Antibody Fv substitutions against a RimJ/RimL family acetyltransferase

The binder covers a surface formed by a proline-containing loop, the exposed strand that follows it, a neighbouring strand and a small hydrophobic patch on a helix. This surface belongs to a protein N-acetyltransferase of the RimJ/RimL family from Eubacteriales. All structures and binding effects here come from prediction, and none from measurement at the bench.

Target sequence: MLRLRPFKPCDAQCVAQWCKDKDVYNKWGGMLIGEFPLSADDINKVYFEKNGHCEEPDNFYPMVAFDESGVVGHFIMRYIHGDNRVLRFGWVIVDNTKRGKRIGQNMLSLGLKYAFEILGVAEVTIGVFENNIPARKCYTSIGFHESPNIPAHMSEVDGEQWNTLELIITKEEFEKE

Starting Fv: VH: QVQLVQSGAEVKKPGSSVKVSCKASGGTFILYDLSWVRQAPGQGLEWMGWINIVTGITNYAQKFQGRVIITADESSNTAYMELNSLKSEDTAVYYCAKIFWIQKFKKGGSDFEVKTIWGQGTMVTVSS VL: DIVLTQTPLSLPVSLGDQASISCRSSQSPPPIYGYPPLHWYLQKPGQSPKLLIYKVSDRASGVPDRFSGSGSGTDFTLKISRVEAEDLGVYFCSQSGRYQMITFGAGTKLELK

Here is the predicted structure of the unmutated complex.
């Protein structure tokens, strides 16, 4: 049975392990945390000493998903600056040894339920690299779609130009299923 | 370097339609979205609308709702703007333009650079 | 709907003068990616507009440091510390908004006296 809880410093070693592949590191946005290969200390420094790079204090909510086997997934939540009705998911990653078990979909579905039913937000957003096909399929399968309001942006990753798509799901859309 | 190349000038009669093309070329960069902006002689810039070239989703300025149709052909990286029921006040240079938001990664977070590319413009003259 | 009001509409100068152009927004521009999406363009005769300043105060690549942008809230300013001949033309402020809408000011023509 999959559950969510707040991220603890001891969880960082799981995330570092999942990011040992350079392609996973790049598509996860690991360059915002530290150089490849990432360490648990790199992750904990950014999350707990640098407020996850959030400008606003107390606006970084890292979470883990766990089951009987232990920690199996991770994502973060933060409110959009100046608008507490909009929550953003980010830094989504799962244990890649458990493929085919829908951990990403189930984890984020629990996150959406918490966002809409407990936090009472109107919208949830998430960014994803255009070339990250597995993540895009995961997000669209649970109701995310491209935002008409937030333009895509470009990033330079290892000398290449990657597009980041902005995806959204509204409370109304989530409630309709 | 990416360029936006537009179709040539057109002379039209009132009540007719015009369709202007805009093709992205140069390198392997694929245009994701595009805006259309016009400028009447001696006047300022006026946004007409925007299209996501991949999905075909559009957004039009209210002034042009019902008269403008923006379409795209993703395979040729080309967008089109059609303006119907032309009037003399539609005489203008029509531009396609793209605003790029470019994330720059760094250890302390990220910053955004903005760049723009404009087509060369297409003169559309509406006269009887 | 946001309206951008530029003043003056015409700015006669001598080469070497300081120049200052105002752009007032009817509402504070909503941020995009956490930044005010207020930009300045220069359009020279017979050319497409070119980006000069983005995010209120950042110079686009190749733009000389005699150009500076400033402002906050609803009031924004473009300054040229010493006008050169290649600076002549029409200056537009613009704002990127919701639904990928772009709003332009009416323009300010910088011209010789």
């Amino acid at each position: 049975m999959l559950r969510l809880r707040p991220f603890k410093p001891c969880d960082a070693q799981c995330v570092a392990q999942w990011c040992k592949d350079k392609d996973v590191y790049n598509k996860w946005g690991g360059m915002l945390i530290g150089e490849f290969p990432l360490s648990a200390d790199d992750i904990n420094k950014v999350y707990f000493e640098k407020n996850g790079h959030c400008e606003e204090p107390d606006n970084f909510y890292p979470m883990v998903a766990f089951d009987e086997s232990g920690v199996v997934g991770h994502f973060i939540m933060r409110y959009i600056h100046g608008d507490n009705r909009v929550l953003r998911f980010g830094w989504v990653i799962v244990d890649n040894t458990k493929r085919g078990k829908r951990i990403g979909q189930n984890m984020l579905s629990l996150g959406l339920k918490y966002a809409f039913e407990i936090l009472g937000v109107a919208e949830v957003t998430i960014g994803v690299f255009e070339n990250n096909i597995p993540a895009r399929k995961c997000y669209t399968s649970i109701g995310f779609h491209e935002s008409p309001n937030i333009p895509a942006h470009m990033s330079e990753v290892d000398g290449e130009q990657w597009n980041t798509l902005e995806l959204i799901i509204t409370k109304e859309e989530f409630e309709k299923e | 370097q990416v360029q936006l190349v537009q179709s040539g000038a057109e002379v039209k009669k009132p009540g007719s339609s015009v369709k202007v093309s805009c093709k992205a070329s140069g390198g392997t960069f694929i245009l994701y979205d595009l805006s259309w902006v016009r400028q009447a002689p001696g006047q300022g810039l006026e946004w007409m609308g925007w299209i996501n070239i991949v999905t075909g989703i559009t957004n039009y300025a209210q002034k042009f709702q019902g008269r403008v149709i923006i379409t795209a052909d993703e395979s040729s990286n080309t967008a089109y703007m059609e303006l119907n029921s032309l009037k003399s006040e539609d005489t203008a240079v029509y531009y396609c333009a793209k605003i790029f938001w470019i994330q720059k990664f760094k250890k302390g977070g990220s910053d955004f650079e903005v760049k723009t590319i404009w087509g060369q413009g297409t003169m559309v003259t509406v006269s009887s | 709907d946001i309206v951008l009001t530029q003043t003056p509409l015409s700015l006669p100068v001598s080469l070497g003068d300081q120049a200052s152009i105002s752009c007032r927004s009817s509402q504070s521009p909503p941020p995009i990616y956490g930044y005010p999406p207020l930009h300045w363009y220069l359009q020279k005769p017979g050319q497409s507009p070119k980006l000069l300043i983005y995010k209120v105060s950042d110079r686009a690549s190749g733009v000389p440091d005699r150009f500076s942008g400033s402002g906050s809230g609803t009031d924004f300013t473009l300054k040229i510390s010493r006008v050169e001949a290649e600076d002549l033309g029409v200056y537009f402020c613009s704002q990127s908004g919701r639904y990928q809408m772009i709003t332009f000011g009416a323009g300010t023509k910088l011209e010789l006296k």

Binder residues are marked HC (heavy chain) or LC (light chain), and unmarked residues belong to the target. Numbering is sequential along each chain and follows no antibody scheme. At the start, CDR-H3 forms backbone hydrogen bonds with the target strand at M154 and reaches the helix at M31 and L32. The light chain covers the loop around P151, and CDR-H1 lies by E146. Each mutant is made from, and compared with, the baseline, meaning the best design so far.

Mutant 1. HC F105L/F112Y changes two CDR-H3 aromatics. HC F105 packs against M31, L32 and S155, and HC F112 against H153. On this prediction, the pair would make binding no different, and the baseline stays. The leucine reaches only L32, the tyrosine still meets H153, and HC Q103 loses its hydrogen bond to H153 and its contact with S155. Both replacements keep a hydrophobic surface against the target, which may be enough here.

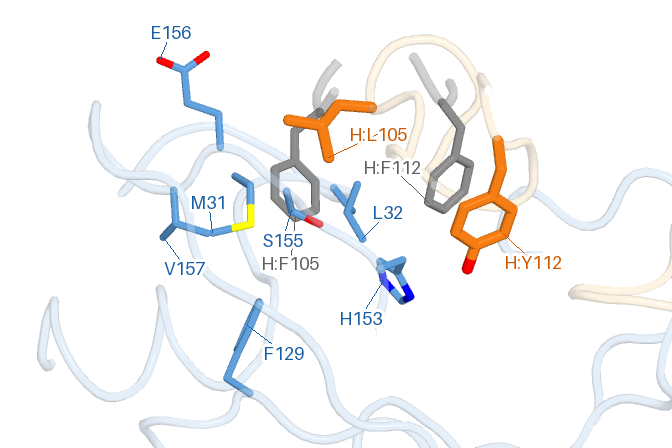
HC F105L/F112Y near target M31, L32, H153 and S155, with old side chains in gray, new ones in orange and target residues in blue. Each close-up shows one of several predicted models, with close polar atoms joined by dashes; the discussion ignores those that don't recur across predictions.

Mutant 2. LC Y99R replaces a CDR-L3 tyrosine that only grazes P148 and N149. The predicted binding call is unchanged, so the baseline stands. The arginine forms a backbone-to-backbone hydrogen bond with P148. That bond needs no particular side chain, and the new charge finds no partner.

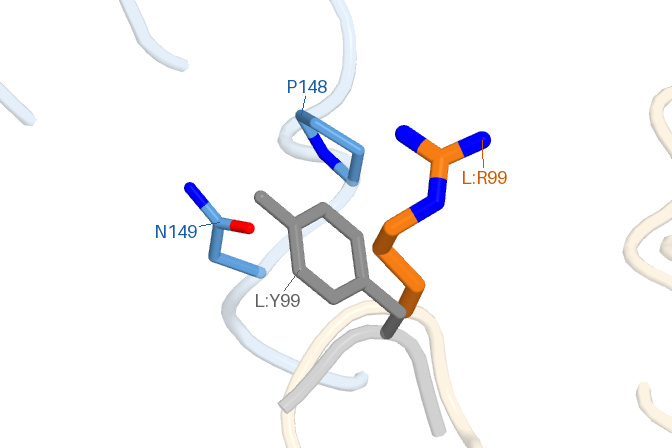
LC Y99R beside target P148 and N149.

Mutant 3. HC K107R/LC Y99H pairs a CDR-H3 lysine that has no lasting target contact with the same marginal tyrosine. Incorporating these substitutions is not expected to alter affinity, and neither is kept. The arginine stays free of the target, while the histidine skims P148 and N149 as the tyrosine did. Neither side chain seems to contribute much.

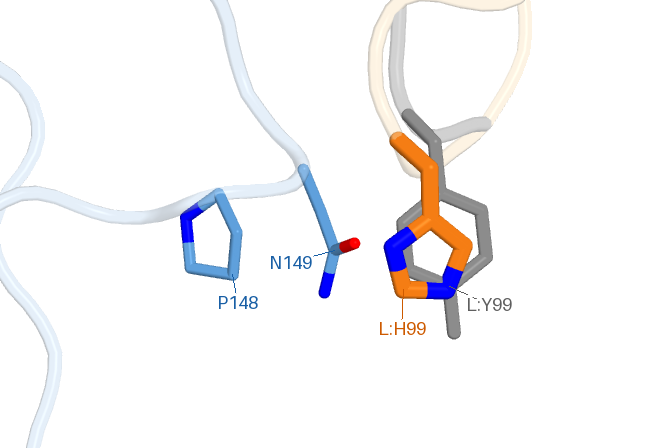
LC Y99H beside target P148 and N149.

Mutant 4. HC K104F changes another CDR-H3 lysine without a stable target contact. In terms of predicted binding, this is a step backward from the baseline and is dropped. The phenylalanine makes no stable contact either, so contacts do not explain the result. Losing a positive charge in the vicinity of E156, or exposing a hydrophobic ring, could be responsible.

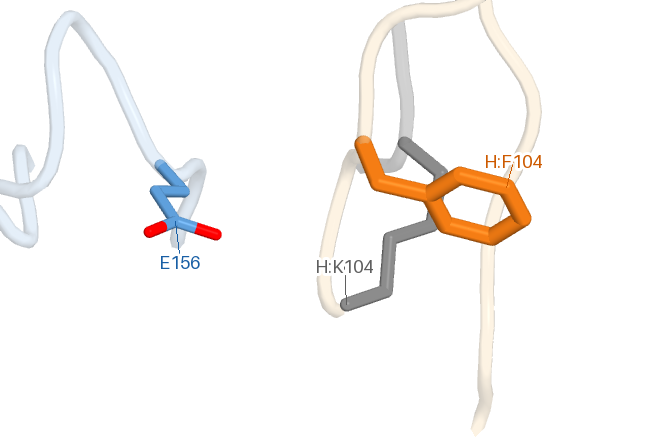
HC K104F with target E156.

Mutant 5. HC F29S/S110I replaces a CDR-H1 phenylalanine that rests on M154 and a CDR-H3 serine that does not engage the target. The computed binding outcome is a gain, and this mutant becomes the baseline. HC S29 leaves M154, HC I110 packs against L32, and HC F105 loses contact with S155. Extra hydrophobic cover on the helix is a plausible cause, with HC F100 still there to cover M154, but the two substitutions are not tested separately.

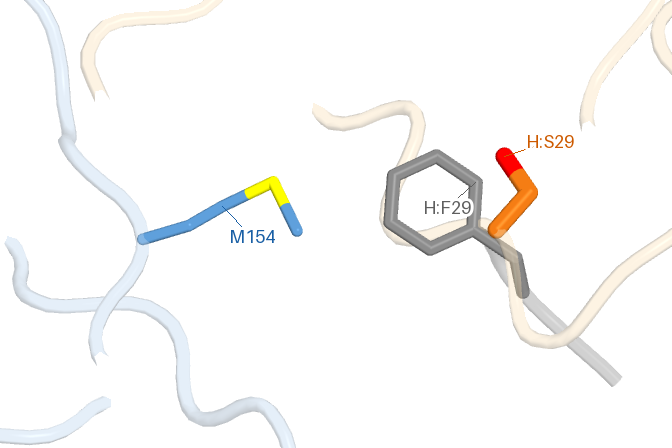
HC F29S near target M154.

Mutant 6. HC Y32F/LC G97D alters a CDR-H1 tyrosine and a CDR-L3 glycine. The tyrosine lies against E130, E146 and L165 and hydrogen-bonds to E146, while the glycine just brushes N149. On this prediction, the pair would make binding much weaker, and it is discarded. The complex cannot be placed with confidence, so there are no new contacts to read. Removing a hydroxyl beside the glutamates could hurt, as could forcing a charged side chain into a glycine position.

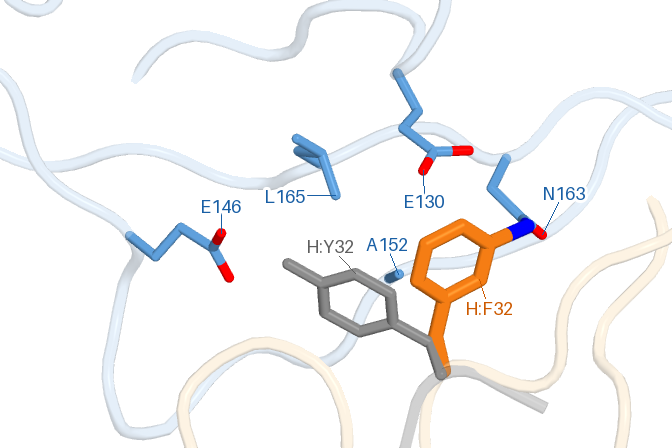
HC Y32F among target E130, E146 and L165.

Mutant 7. LC P31K/R98H changes a CDR-L1 proline in faint contact with H81 and I150, and a CDR-L3 arginine that packs against N149. Predicted binding is unchanged relative to the baseline, which is retained. The lysine only grazes H81. The histidine keeps the packing on N149 and adds a hydrogen bond to it, perhaps worth little because water can serve an exposed asparagine equally well.

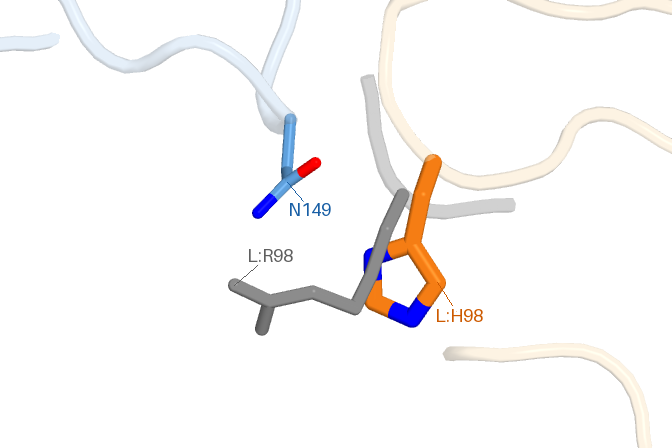
LC R98H beside target N149.

Mutant 8. HC F100T/LC Y33K replaces two aromatics. HC F100 packs against M154. LC Y33, in CDR-L1, lies against I150, P151, H153 and E166, hydrogen-bonding to the backbone of P151 and H153 and to the H153 side chain. Incorporating the pair is expected to reduce affinity, so it is not kept. The threonine still touches M154, and HC T55 gains contact with E146. The lysine keeps packing and hydrogen bonds at P151 and H153 and forms a salt bridge with E166, but loses I150 and the bond to the H153 backbone. The salt bridge apparently cannot repay the lost aromatic surface, though either substitution could carry the cost.

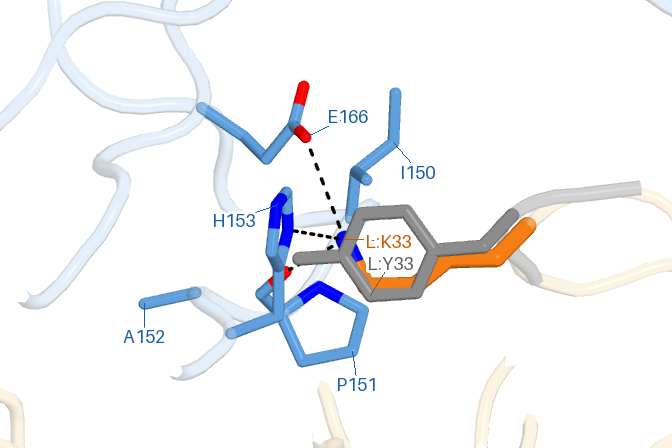
LC Y33K among target I150, P151, H153 and E166.

Mutant 9. HC Y32R changes only the tyrosine that contacts E130, E146 and L165 and hydrogen-bonds to E146. In terms of modelled binding, this is an improvement, and it becomes the baseline. The arginine forms salt bridges with both E130 and E146 and packs against E130, N163 and L165. It also comes close to the like charge of R136, and LC Q100 loses its packing on P151. A long cationic side chain probably suits this acidic patch better than a neutral hydroxyl, enough to outweigh those costs.

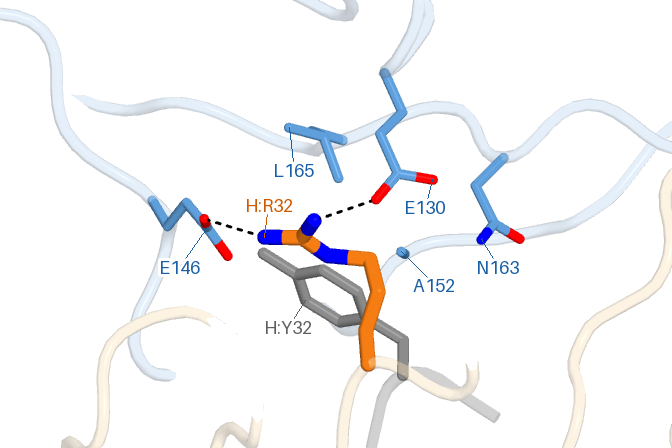
HC Y32R among target E130, E146, N163 and L165.

Mutant 10. LC G34L replaces a CDR-L1 glycine whose backbone hydrogen-bonds to H81. The predicted binding outcome, against the baseline, is a loss, and the glycine stays. The leucine packs against H81, but the hydrogen bond is gone. Glycine may allow a backbone shape that presents this bond and is hard for a bulkier residue to adopt.

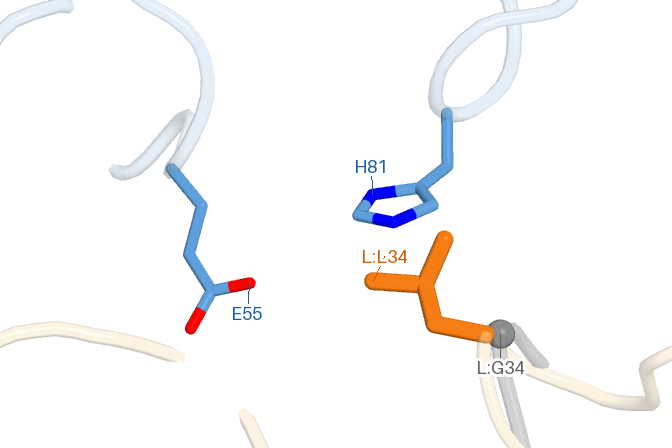
LC G34L near target H81 and E55.

Mutant 11. LC Y33S shortens the tyrosine that spans I150, P151, H153 and E166 and hydrogen-bonds to P151 and H153. On this prediction, the substitution would make binding far weaker, and it is rejected. The serine holds no lasting contact. HC W101 also loses H153, LC I32 loses P151 and LC Y99 loses a backbone bond with P148, while LC P31 settles against H81. Such widespread changes from one substitution suggest that the tyrosine anchors this part of the interface.

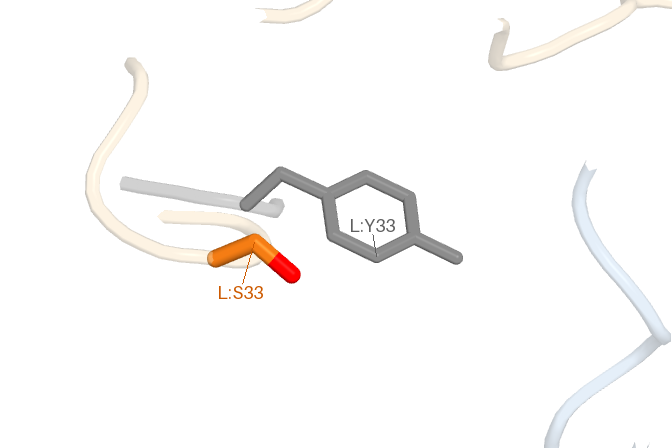
LC Y33S with the old binder laid onto the new pose, where no target residue is close enough to be drawn.

Mutant 12. HC R32Y/F105W reverts the arginine that bridges E130 and E146 and enlarges the phenylalanine on M31 and L32. The predicted call is weakened binding, so the baseline holds. The tyrosine regains its hydrogen bond to E146 but cannot form salt bridges. The tryptophan touches only L32, and LC Y99 loses a backbone hydrogen bond to N149. Given mutant 9, the reversion could account for the decline, which leaves the tryptophan's own effect unknown.

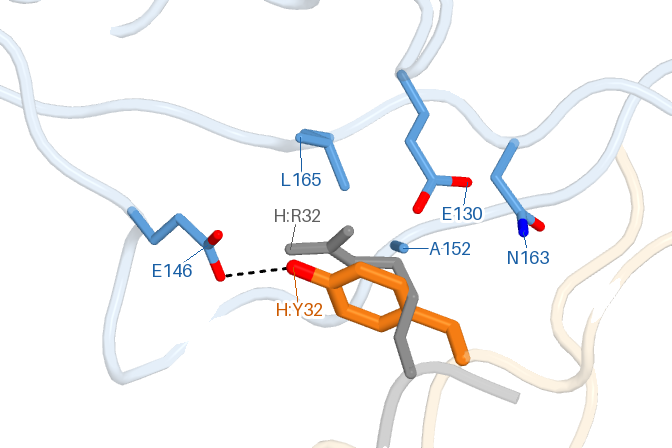
HC R32Y among target E130, E146, N163 and L165.

Mutant 13. LC Y33H/Y99F changes the tyrosine across I150, P151, H153 and E166, along with LC Y99, which now packs on P148 and bonds through its backbone to P148 and N149. Incorporating both is predicted to reduce affinity, and neither is carried forward. The histidine keeps the bond to the P151 backbone and touches H153 and E166, but loses packing on I150 and P151 and the hydrogen bonds to H153. The phenylalanine keeps only the N149 bond. The shorter ring at LC 33 is the likelier cause, since LC 99 tolerated substitutions in earlier baselines, but this mutant does not isolate it.

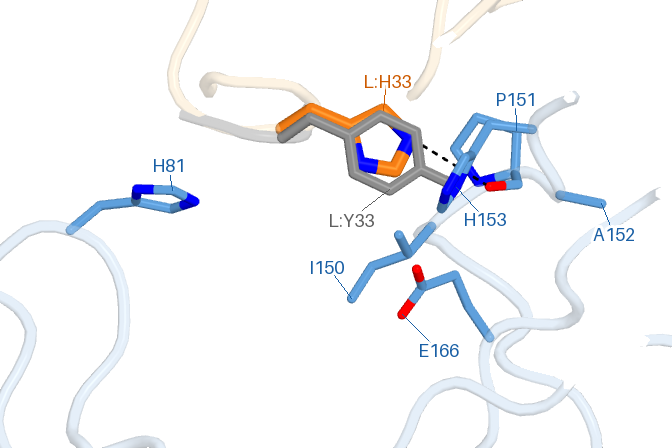
LC Y33H among target I150, P151, H153 and E166.

Mutant 14. HC F112T replaces the CDR-H3 ring that rests against H153. For predicted binding, this is a step backward, and the baseline is unchanged. The threonine makes no sustained target contact, LC Y33 loses E166, and LC Y99 loses its bond to N149. Tyrosine preserved the H153 contact in mutant 1, so this position probably needs the reach and flat face of a ring.

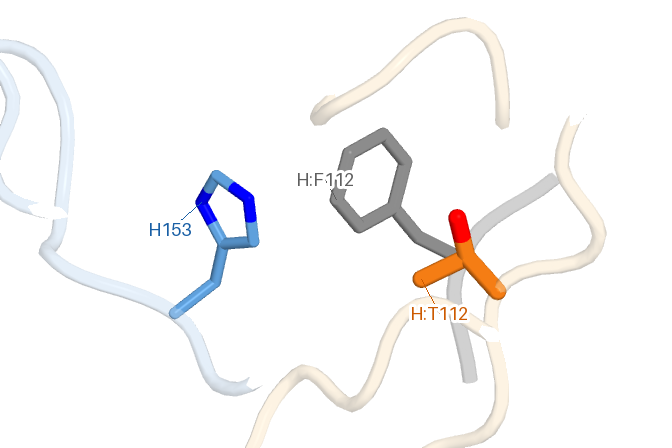
HC F112T near target H153.

Mutant 15. HC Q103M/LC Q100R replaces two glutamines. HC Q103 packs on and hydrogen-bonds to H153, and its backbone pairs with that of M154. LC Q100 hydrogen-bonds to the P148 backbone. The computed binding outcome is a gain, making this the new baseline. The methionine keeps the backbone pairing and packs against H153 and S155, while the arginine packs against P151. Both trade a side-chain hydrogen bond for packing, which may suit this surface better, though their separate shares are unknown.

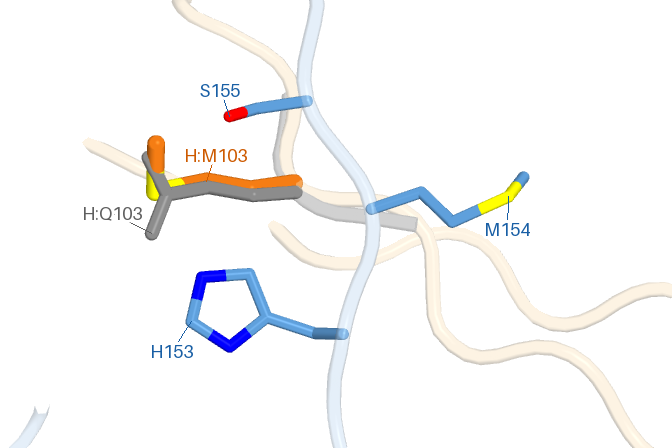
HC Q103M along target H153, M154 and S155.

Mutant 15 is the best design overall, carrying HC F29S/Y32R/Q103M/S110I and LC Q100R. It is predicted to bind far better than the starting Fv, with a confidently modelled interface.

Final Fv: VH: QVQLVQSGAEVKKPGSSVKVSCKASGGTSILRDLSWVRQAPGQGLEWMGWINIVTGITNYAQKFQGRVIITADESSNTAYMELNSLKSEDTAVYYCAKIFWIMKFKKGGIDFEVKTIWGQGTMVTVSS VL: DIVLTQTPLSLPVSLGDQASISCRSSQSPPPIYGYPPLHWYLQKPGQSPKLLIYKVSDRASGVPDRFSGSGSGTDFTLKISRVEAEDLGVYFCSQSGRYRMITFGAGTKLELK

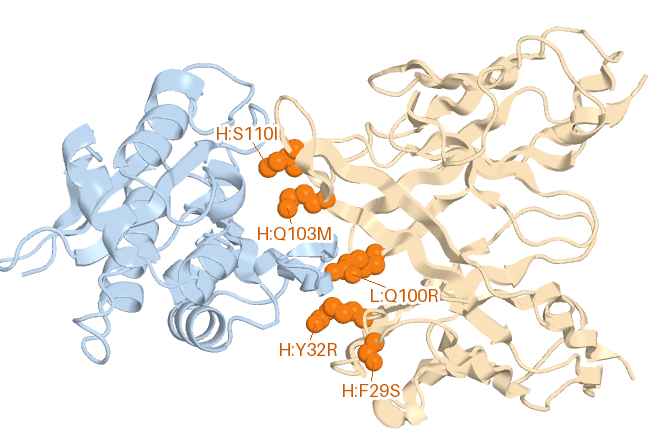
The whole final complex, with the target in pale blue, the binder in pale orange and side chains that differ from the start as orange spheres.

The predictions favor a binder centred on target P151, H153 and M154. They favor tyrosine at LC 33, where it combines packing with hydrogen bonds, and an aromatic ring at HC 112 against H153. HC W101 and HC M103 pair their backbones with M154, which HC F100 covers. The acidic patch of E130 and E146 prefers arginine to tyrosine at HC 32, and glycine at LC 34 preserves the bond to H81. Hydrophobic side chains at HC 105 and HC 110 cover the helix around L32, and HC M103 with LC R100 is favored as a pair. LC 31, LC 98, LC 99 and HC 107 appear more forgiving. The predictions argue against shrinking LC Y33 or HC F112, placing leucine at LC 34 or phenylalanine at HC 104, and combining HC Y32F with LC G97D.